Student: The target is a signal transduction histidine kinase dimerisation/phosphoacceptor domain-containing protein from Acidobacteriota.

Target sequence: MTSSLAARPGVCRGNLDEQGSRVPADATDLTALFHRLNNQLGVILAHAELLQVRAGDEQSRSRASEVVRGALDALTTTREIREQWEGSRPSKE

Starting minibinder: SSLERVIEEVIDEIERTYADDPEIQEALREFRDEAVRIARDDENPLERILRLVEEFIEQYPDLAGDMSRLIRELVRADENQ

Tutor: All structures and outcomes here are computed predictions, with no assay behind them.

Student: What does Ile57Met/Ser68Pro do? The binder's Ile57 grazes target Ala46, and its Ser68 rests against target Leu45 and Ala46.

Tutor: This mutant underperforms in silico, with no reliable placement on the target. Proline probably disturbs the binder's fourth helix, though the methionine may contribute.

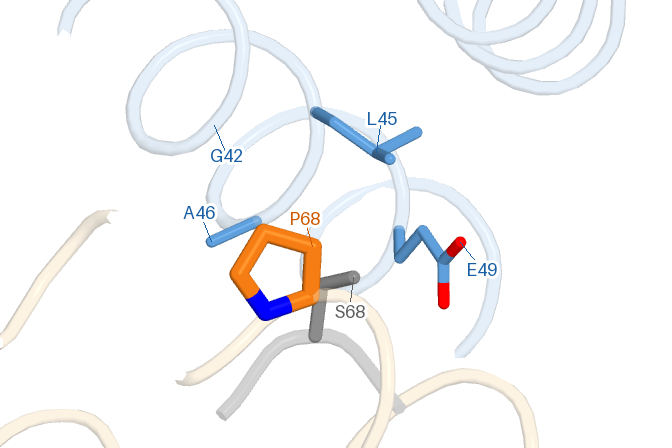
Ser68Pro near target Leu45, Ala46 and Glu49, with the old side chain gray, the new one orange and target residues blue. Dashes in these pictures mark polar contacts in a single prediction; the text follows the consensus of the predictions, so the two can differ.

Student: And Leu50Val/Glu54Arg? Binder Leu50 meets the target's Leu50 and Val53, while binder Glu54 touches target Leu50 and forms a salt bridge with target Arg54.

Tutor: Predicted affinity is far lower, and the docking is uncertain. Valine shortens a hydrophobic contact, and arginine would face another positive charge; either could be responsible.

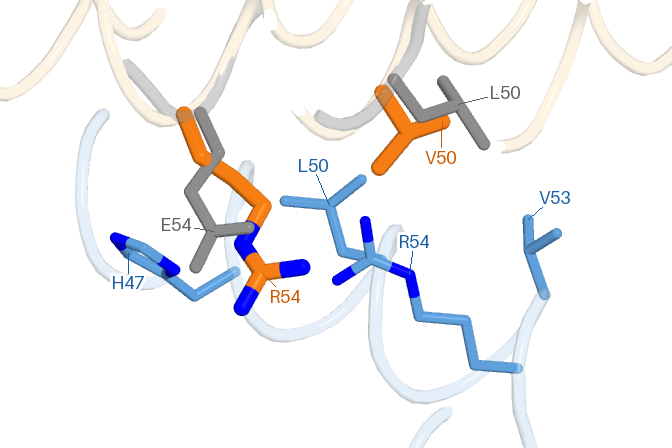
Leu50Val/Glu54Arg overlaid on the earlier pose, near target Leu50, Val53 and Arg54.

Student: Ser68Thr/Val75Leu changes the serine beside target Leu45 and Ala46, and the valine against target Val53. How does it fare?

Tutor: It is strongly disfavored by the calculation, and no dependable complex emerges. Both side chains grow, perhaps beyond the available room.

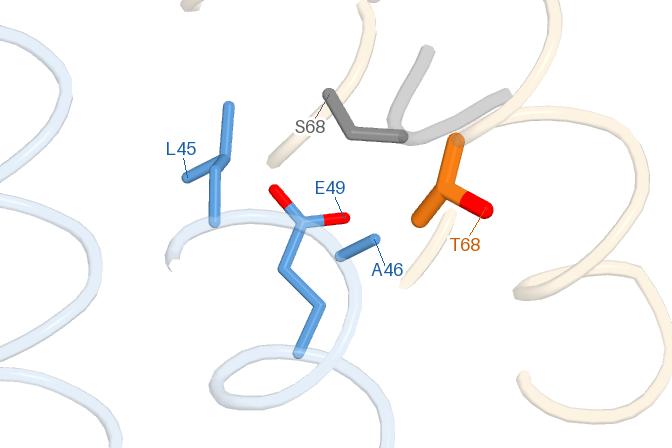
Ser68Thr beside target Leu45, Ala46 and Glu49.

Student: What about Ser68Leu/Val75Leu, at those same contacts?

Tutor: It also underperforms badly in silico, without a settled pose. Crowding is again plausible, but both mutants share Val75Leu, so position 68 cannot be singled out.

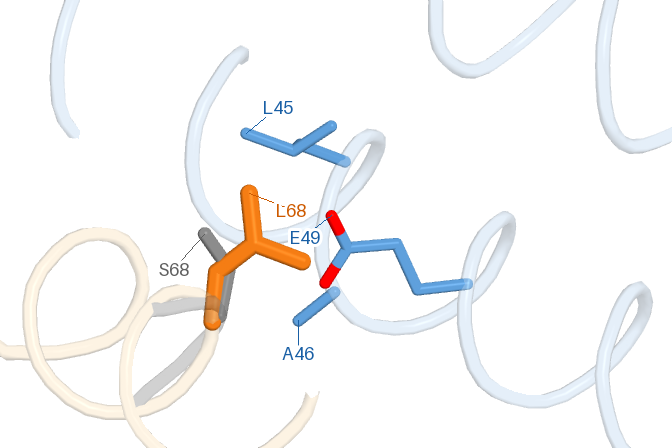
Ser68Leu overlaid on the earlier pose, near target Leu45, Ala46 and Glu49.

Student: In Ile71Met/Arg72Met, the isoleucine lies against target Ala46 and Leu50, and the arginine makes a salt bridge with target Glu49. What happens?

Tutor: Predicted affinity is much lower, and the binder has no trustworthy position. Methionine cannot pair with a charge and is more flexible than isoleucine, either of which might matter.

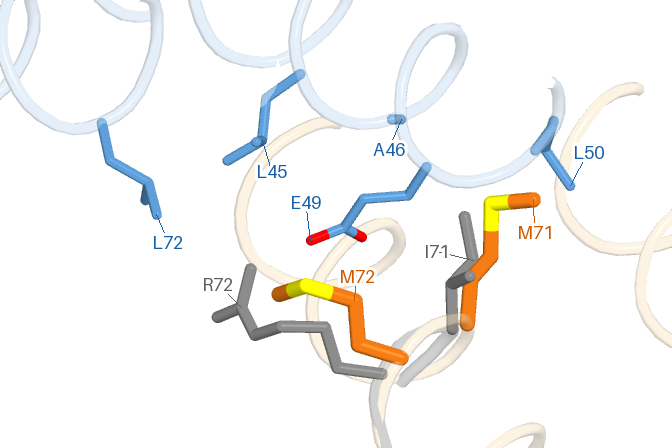
Ile71Met/Arg72Met overlaid on the earlier pose, near target Ala46, Glu49 and Leu50.

Student: And Glu47Tyr/Arg72Asn? The original residues pair with target Arg54 and Glu49, respectively.

Tutor: The calculation strongly disfavors it and leaves the arrangement unresolved. Neutralizing both charged partners together is a likely reason.

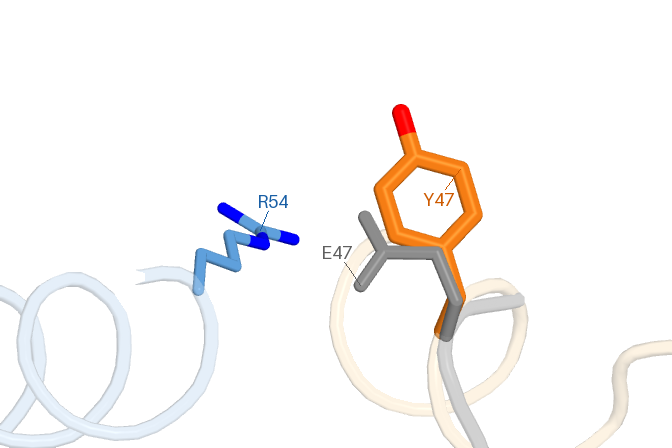
Glu47Tyr overlaid on the earlier pose, near target Arg54.

Student: What of Gln25Val/Arg51Asp? Binder Gln25 has no lasting contact with the target, and Arg51 brushes target Arg54.

Tutor: It outperforms in silico and becomes the best design so far. Asp51 forms a salt bridge with target Arg54, which also gains a backbone hydrogen bond with binder Glu47. Turning repulsion into attraction probably helps. Val25 stays off the interface, though its effect is not separated out.

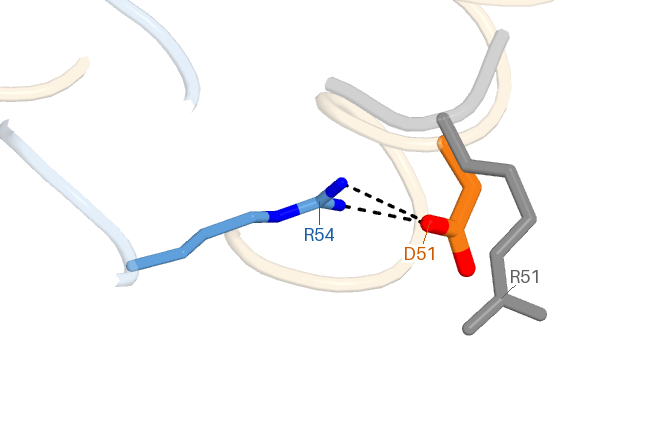
Arg51Asp beside target Arg54.

Student: On that design, how does Asp62Glu/Gly65Tyr do? Asp62 hydrogen-bonds to target Asn39, and Gly65 skims target Gly42.

Tutor: Predicted affinity is higher, so both substitutions carry forward. Glu62 only grazes target Asn39, but Tyr65 settles against target Leu45 and Leu75. Covering those hydrophobic side chains with a ring may outweigh the lost hydrogen bond.

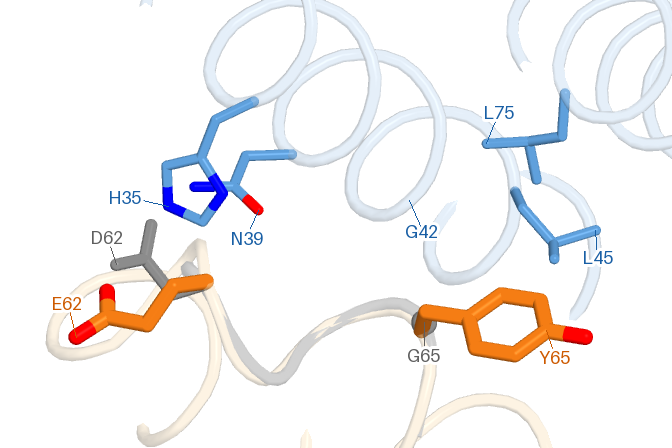
Asp62Glu/Gly65Tyr near target Asn39, Gly42, Leu45 and Leu75.

Student: And Leu50Gln/Ser68Gly, where the leucine meets target Leu50 and the serine meets target Leu45 and Ala46?

Tutor: It underperforms the best design so far by a wide margin in silico, with no credible docking. Glutamine brings polarity to a hydrophobic contact, and glycine may loosen the helix.

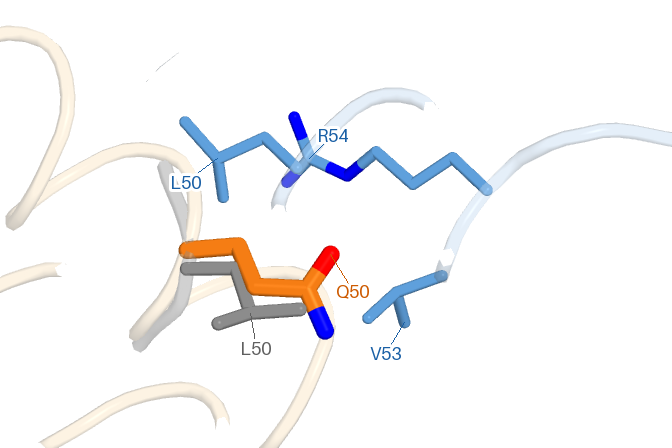
Leu50Gln overlaid on the earlier pose, near target Leu50, Val53 and Arg54.

Student: Leu50Glu/Ala64His changes that leucine and the alanine lying against target Gly42 and Val43. What is predicted?

Tutor: Far lower affinity, and no clear binding mode. Glutamate would put a charge against target Leu50, while histidine may be too bulky where the helices approach closely.

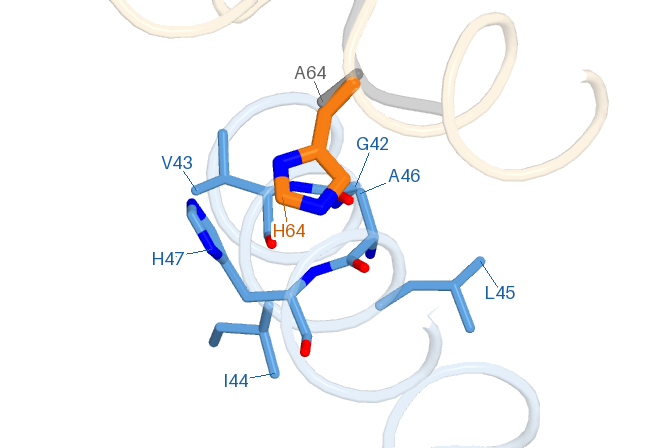
Ala64His overlaid on the earlier pose, near target Gly42, Val43 and Ala46.

Student: What about Arg72His/Val75Thr, replacing the partners of target Glu49 and Val53?

Tutor: Predicted affinity is about the same, so neither is kept. Thr75 still meets target Val53, His72 only brushes target Glu49, and binder Glu54 loses a contact with target His47. The Arg72 salt bridge therefore seems dispensable here, and cannot simply be blamed for the earlier losses.

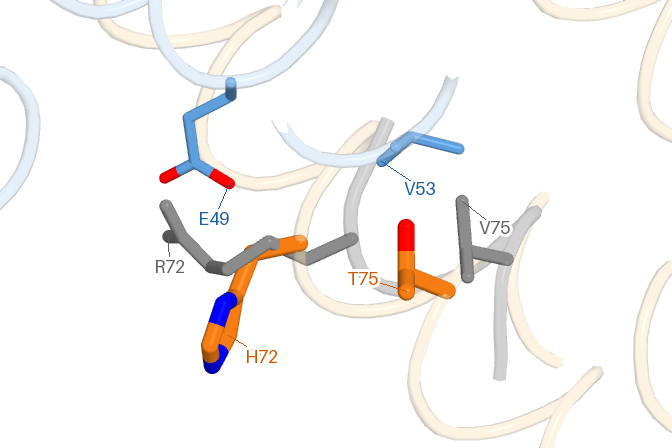
Arg72His/Val75Thr beside target Glu49 and Val53.

Student: And Ser68Asp/Arg72Gly? Again the serine touches target Leu45 and Ala46, and the arginine pairs with target Glu49.

Tutor: It is heavily disfavored by the calculation. Asp68 keeps the serine's contacts but sits close to the negative Glu49 of the target, and Gly72 makes no lasting contact. Adding repulsion while removing the compensating positive charge probably explains it.

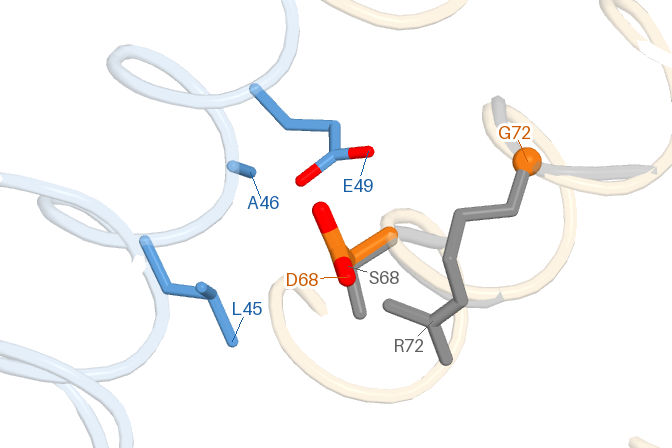
Ser68Asp/Arg72Gly near target Leu45, Ala46 and Glu49, with the earlier binder overlaid on the new pose.

Student: How does Glu47Leu/Leu50Glu fare? Glu47 holds target Arg54 by a salt bridge and a backbone hydrogen bond, and the leucine touches target Leu50.

Tutor: Predicted affinity is far lower, with the binder's placement in doubt. The composition is unchanged, but the acid and the leucine have each apparently left the surroundings that suit them.

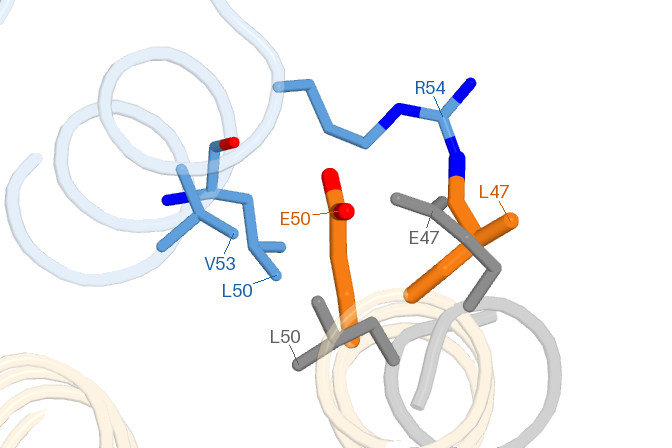
Glu47Leu/Leu50Glu near target Leu50, Val53 and Arg54.

Student: And Leu50Lys/Asp51Lys, at the contact with target Leu50 and a salt bridge to target Arg54?

Tutor: It underperforms severely in silico and finds no convincing pose. The lysines likely repel target Arg54, besides giving up the leucine's hydrophobic fit.

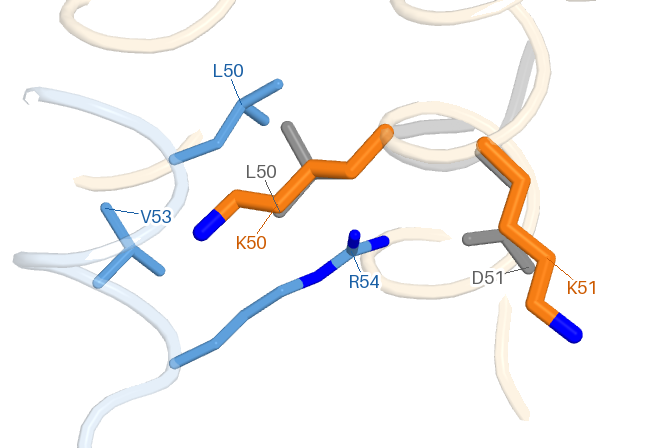
Leu50Lys/Asp51Lys overlaid on the earlier pose, near target Leu50, Val53 and Arg54.

Student: What does Glu54Thr/Ile57Pro do? In this design, Glu54 touches target His47 and Leu50 and pairs with target Arg54, while Ile57 meets target Val43.

Tutor: The calculation strongly disfavors it, and the complex is poorly defined. Threonine cannot make the salt bridge, and proline may break the binder's third helix.

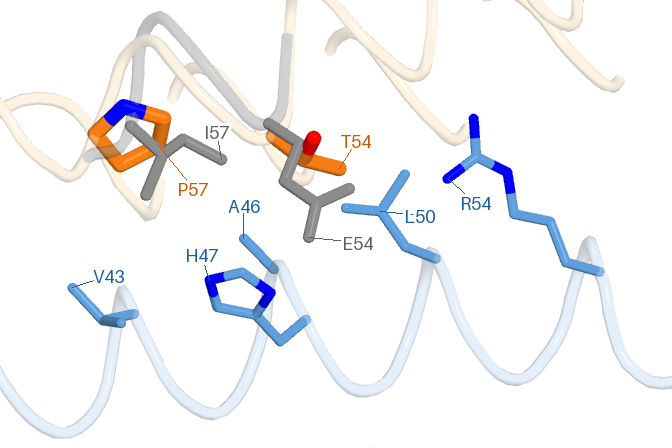
Glu54Thr/Ile57Pro overlaid on the earlier pose, near target Val43, His47, Leu50 and Arg54.

Student: And Ile24His/Val75Gly? Binder Ile24 is off the interface, and Val75 leans on target Val53.

Tutor: The calculation favors it, making it the best design so far. His24 stays away from the target, Gly75 just skims target Val53, and binder Leu50 gains contact with target Arg54. Less bulk may let the binder settle differently, but the contacts do not fully explain the gain.

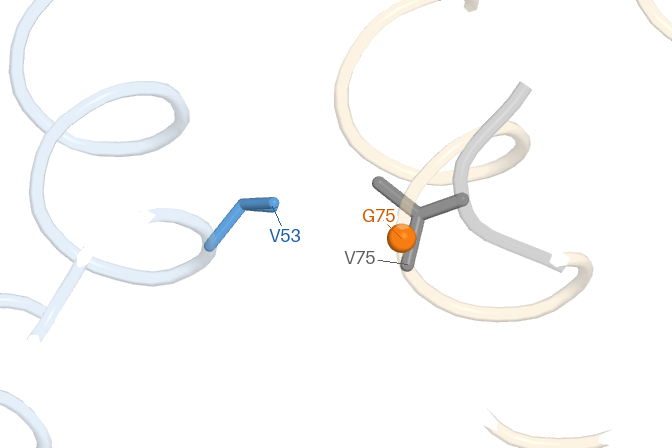
Val75Gly beside target Val53.

Student: From there, what about Ser68Ala/Ile71Thr? Ser68 meets target Leu45 and Ala46, and Ile71 touches target Ala46, Glu49 and Leu50.

Tutor: It performs about equally in silico and is not carried forward. Ala68 keeps the serine's contacts. The pose shifts, and Thr71 loses target Ala46 while binder Ile57 picks it up, perhaps compensating.

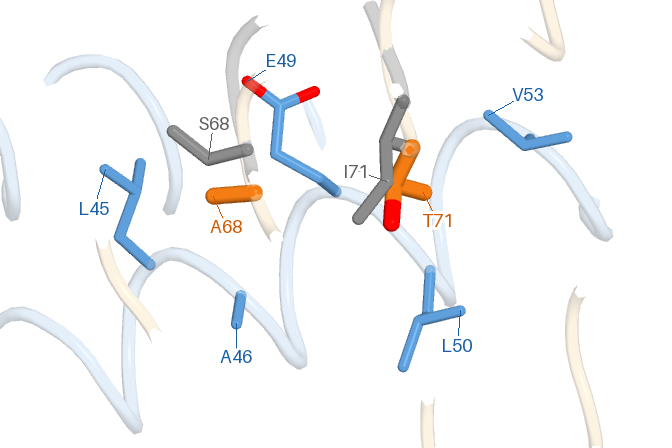
Ser68Ala/Ile71Thr near target Leu45, Ala46, Glu49 and Leu50.

Student: And Ile57Val/Ser68Ala, with the same serine and an isoleucine that now only grazes target Ala46 and His47?

Tutor: Predicted affinity is essentially unchanged, so the best design so far stands. Val57 rests against target Ala46, and Ala68 again meets target Leu45 and Ala46. Small size seems to matter more at position 68 than the hydroxyl does.

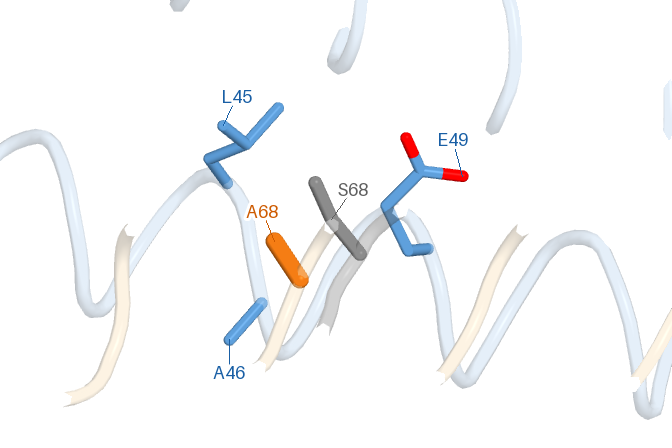
Ser68Ala beside target Leu45, Ala46 and Glu49.

Student: How does Glu47Tyr/Asp51Trp do, given that both acids pair with target Arg54?

Tutor: Predicted affinity is much lower. Tyr47 lies against that arginine and Trp51 brushes it, but their salt bridges are gone, as is its contact with binder Leu50. Aromatic rings seem a poor substitute for negative charge here.

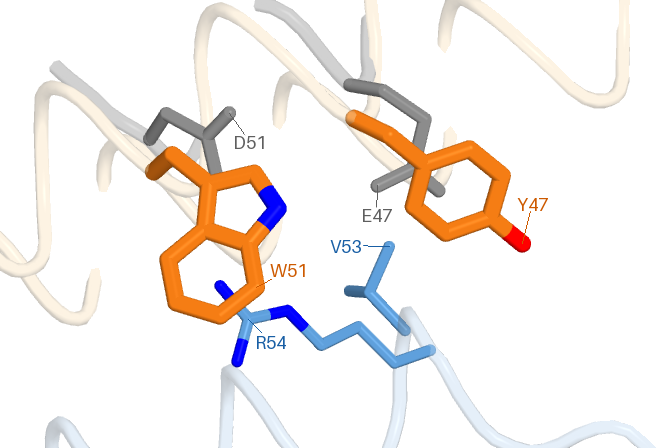
Glu47Tyr/Asp51Trp near target Val53 and Arg54.

Student: Which design comes out best overall?

Tutor: The one carrying Ile24His/Gln25Val/Arg51Asp/Asp62Glu/Gly65Tyr/Val75Gly. Its predicted affinity is far higher than the starting design's, and its interface is modelled with confidence.

Final sequence: SSLERVIEEVIDEIERTYADDPEHVEALREFRDEAVRIARDDENPLERILDLVEEFIEQYPELAYDMSRLIRELGRADENQ

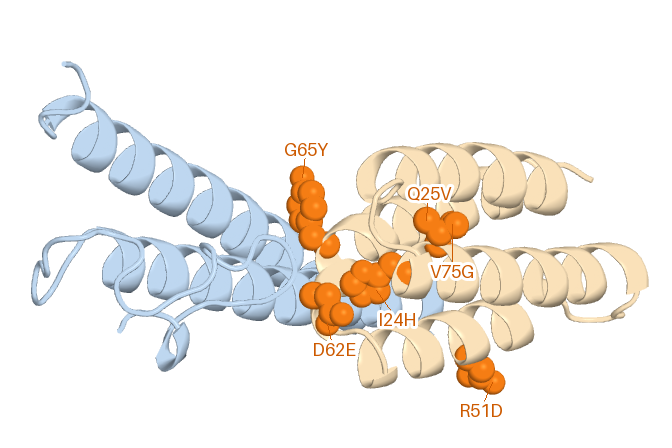
The final complex, with the target pale blue, the binder pale orange and side chains that differ from the start as orange spheres.

Student: So what does this target want from a binder?

Tutor: Substitutions came in pairs, so individual roles are inferred. On the binder's third helix, the predictions favor acids at 47, 51 and 54 around target Arg54, and leucine at 50 against target Leu50, Val53 and Arg54. Every mutant replacing that leucine or one of those acids is strongly disfavored.

On the fourth helix, they favor tyrosine at 65 over target Leu45 and Leu75, alanine at 64 against target Val43, and serine or alanine at 68 against target Leu45 and Ala46. Ile71 lies across target Ala46, Glu49 and Leu50, and Arg72 pairs with target Glu49, though mutants with threonine and histidine, respectively, hold level. Position 75 appears to suit glycine and tolerate valine or threonine.

The predictions argue against positive charge facing target Arg54, an acid at 68 near target Glu49, added bulk at 64, 68 or 75, and proline within either helix.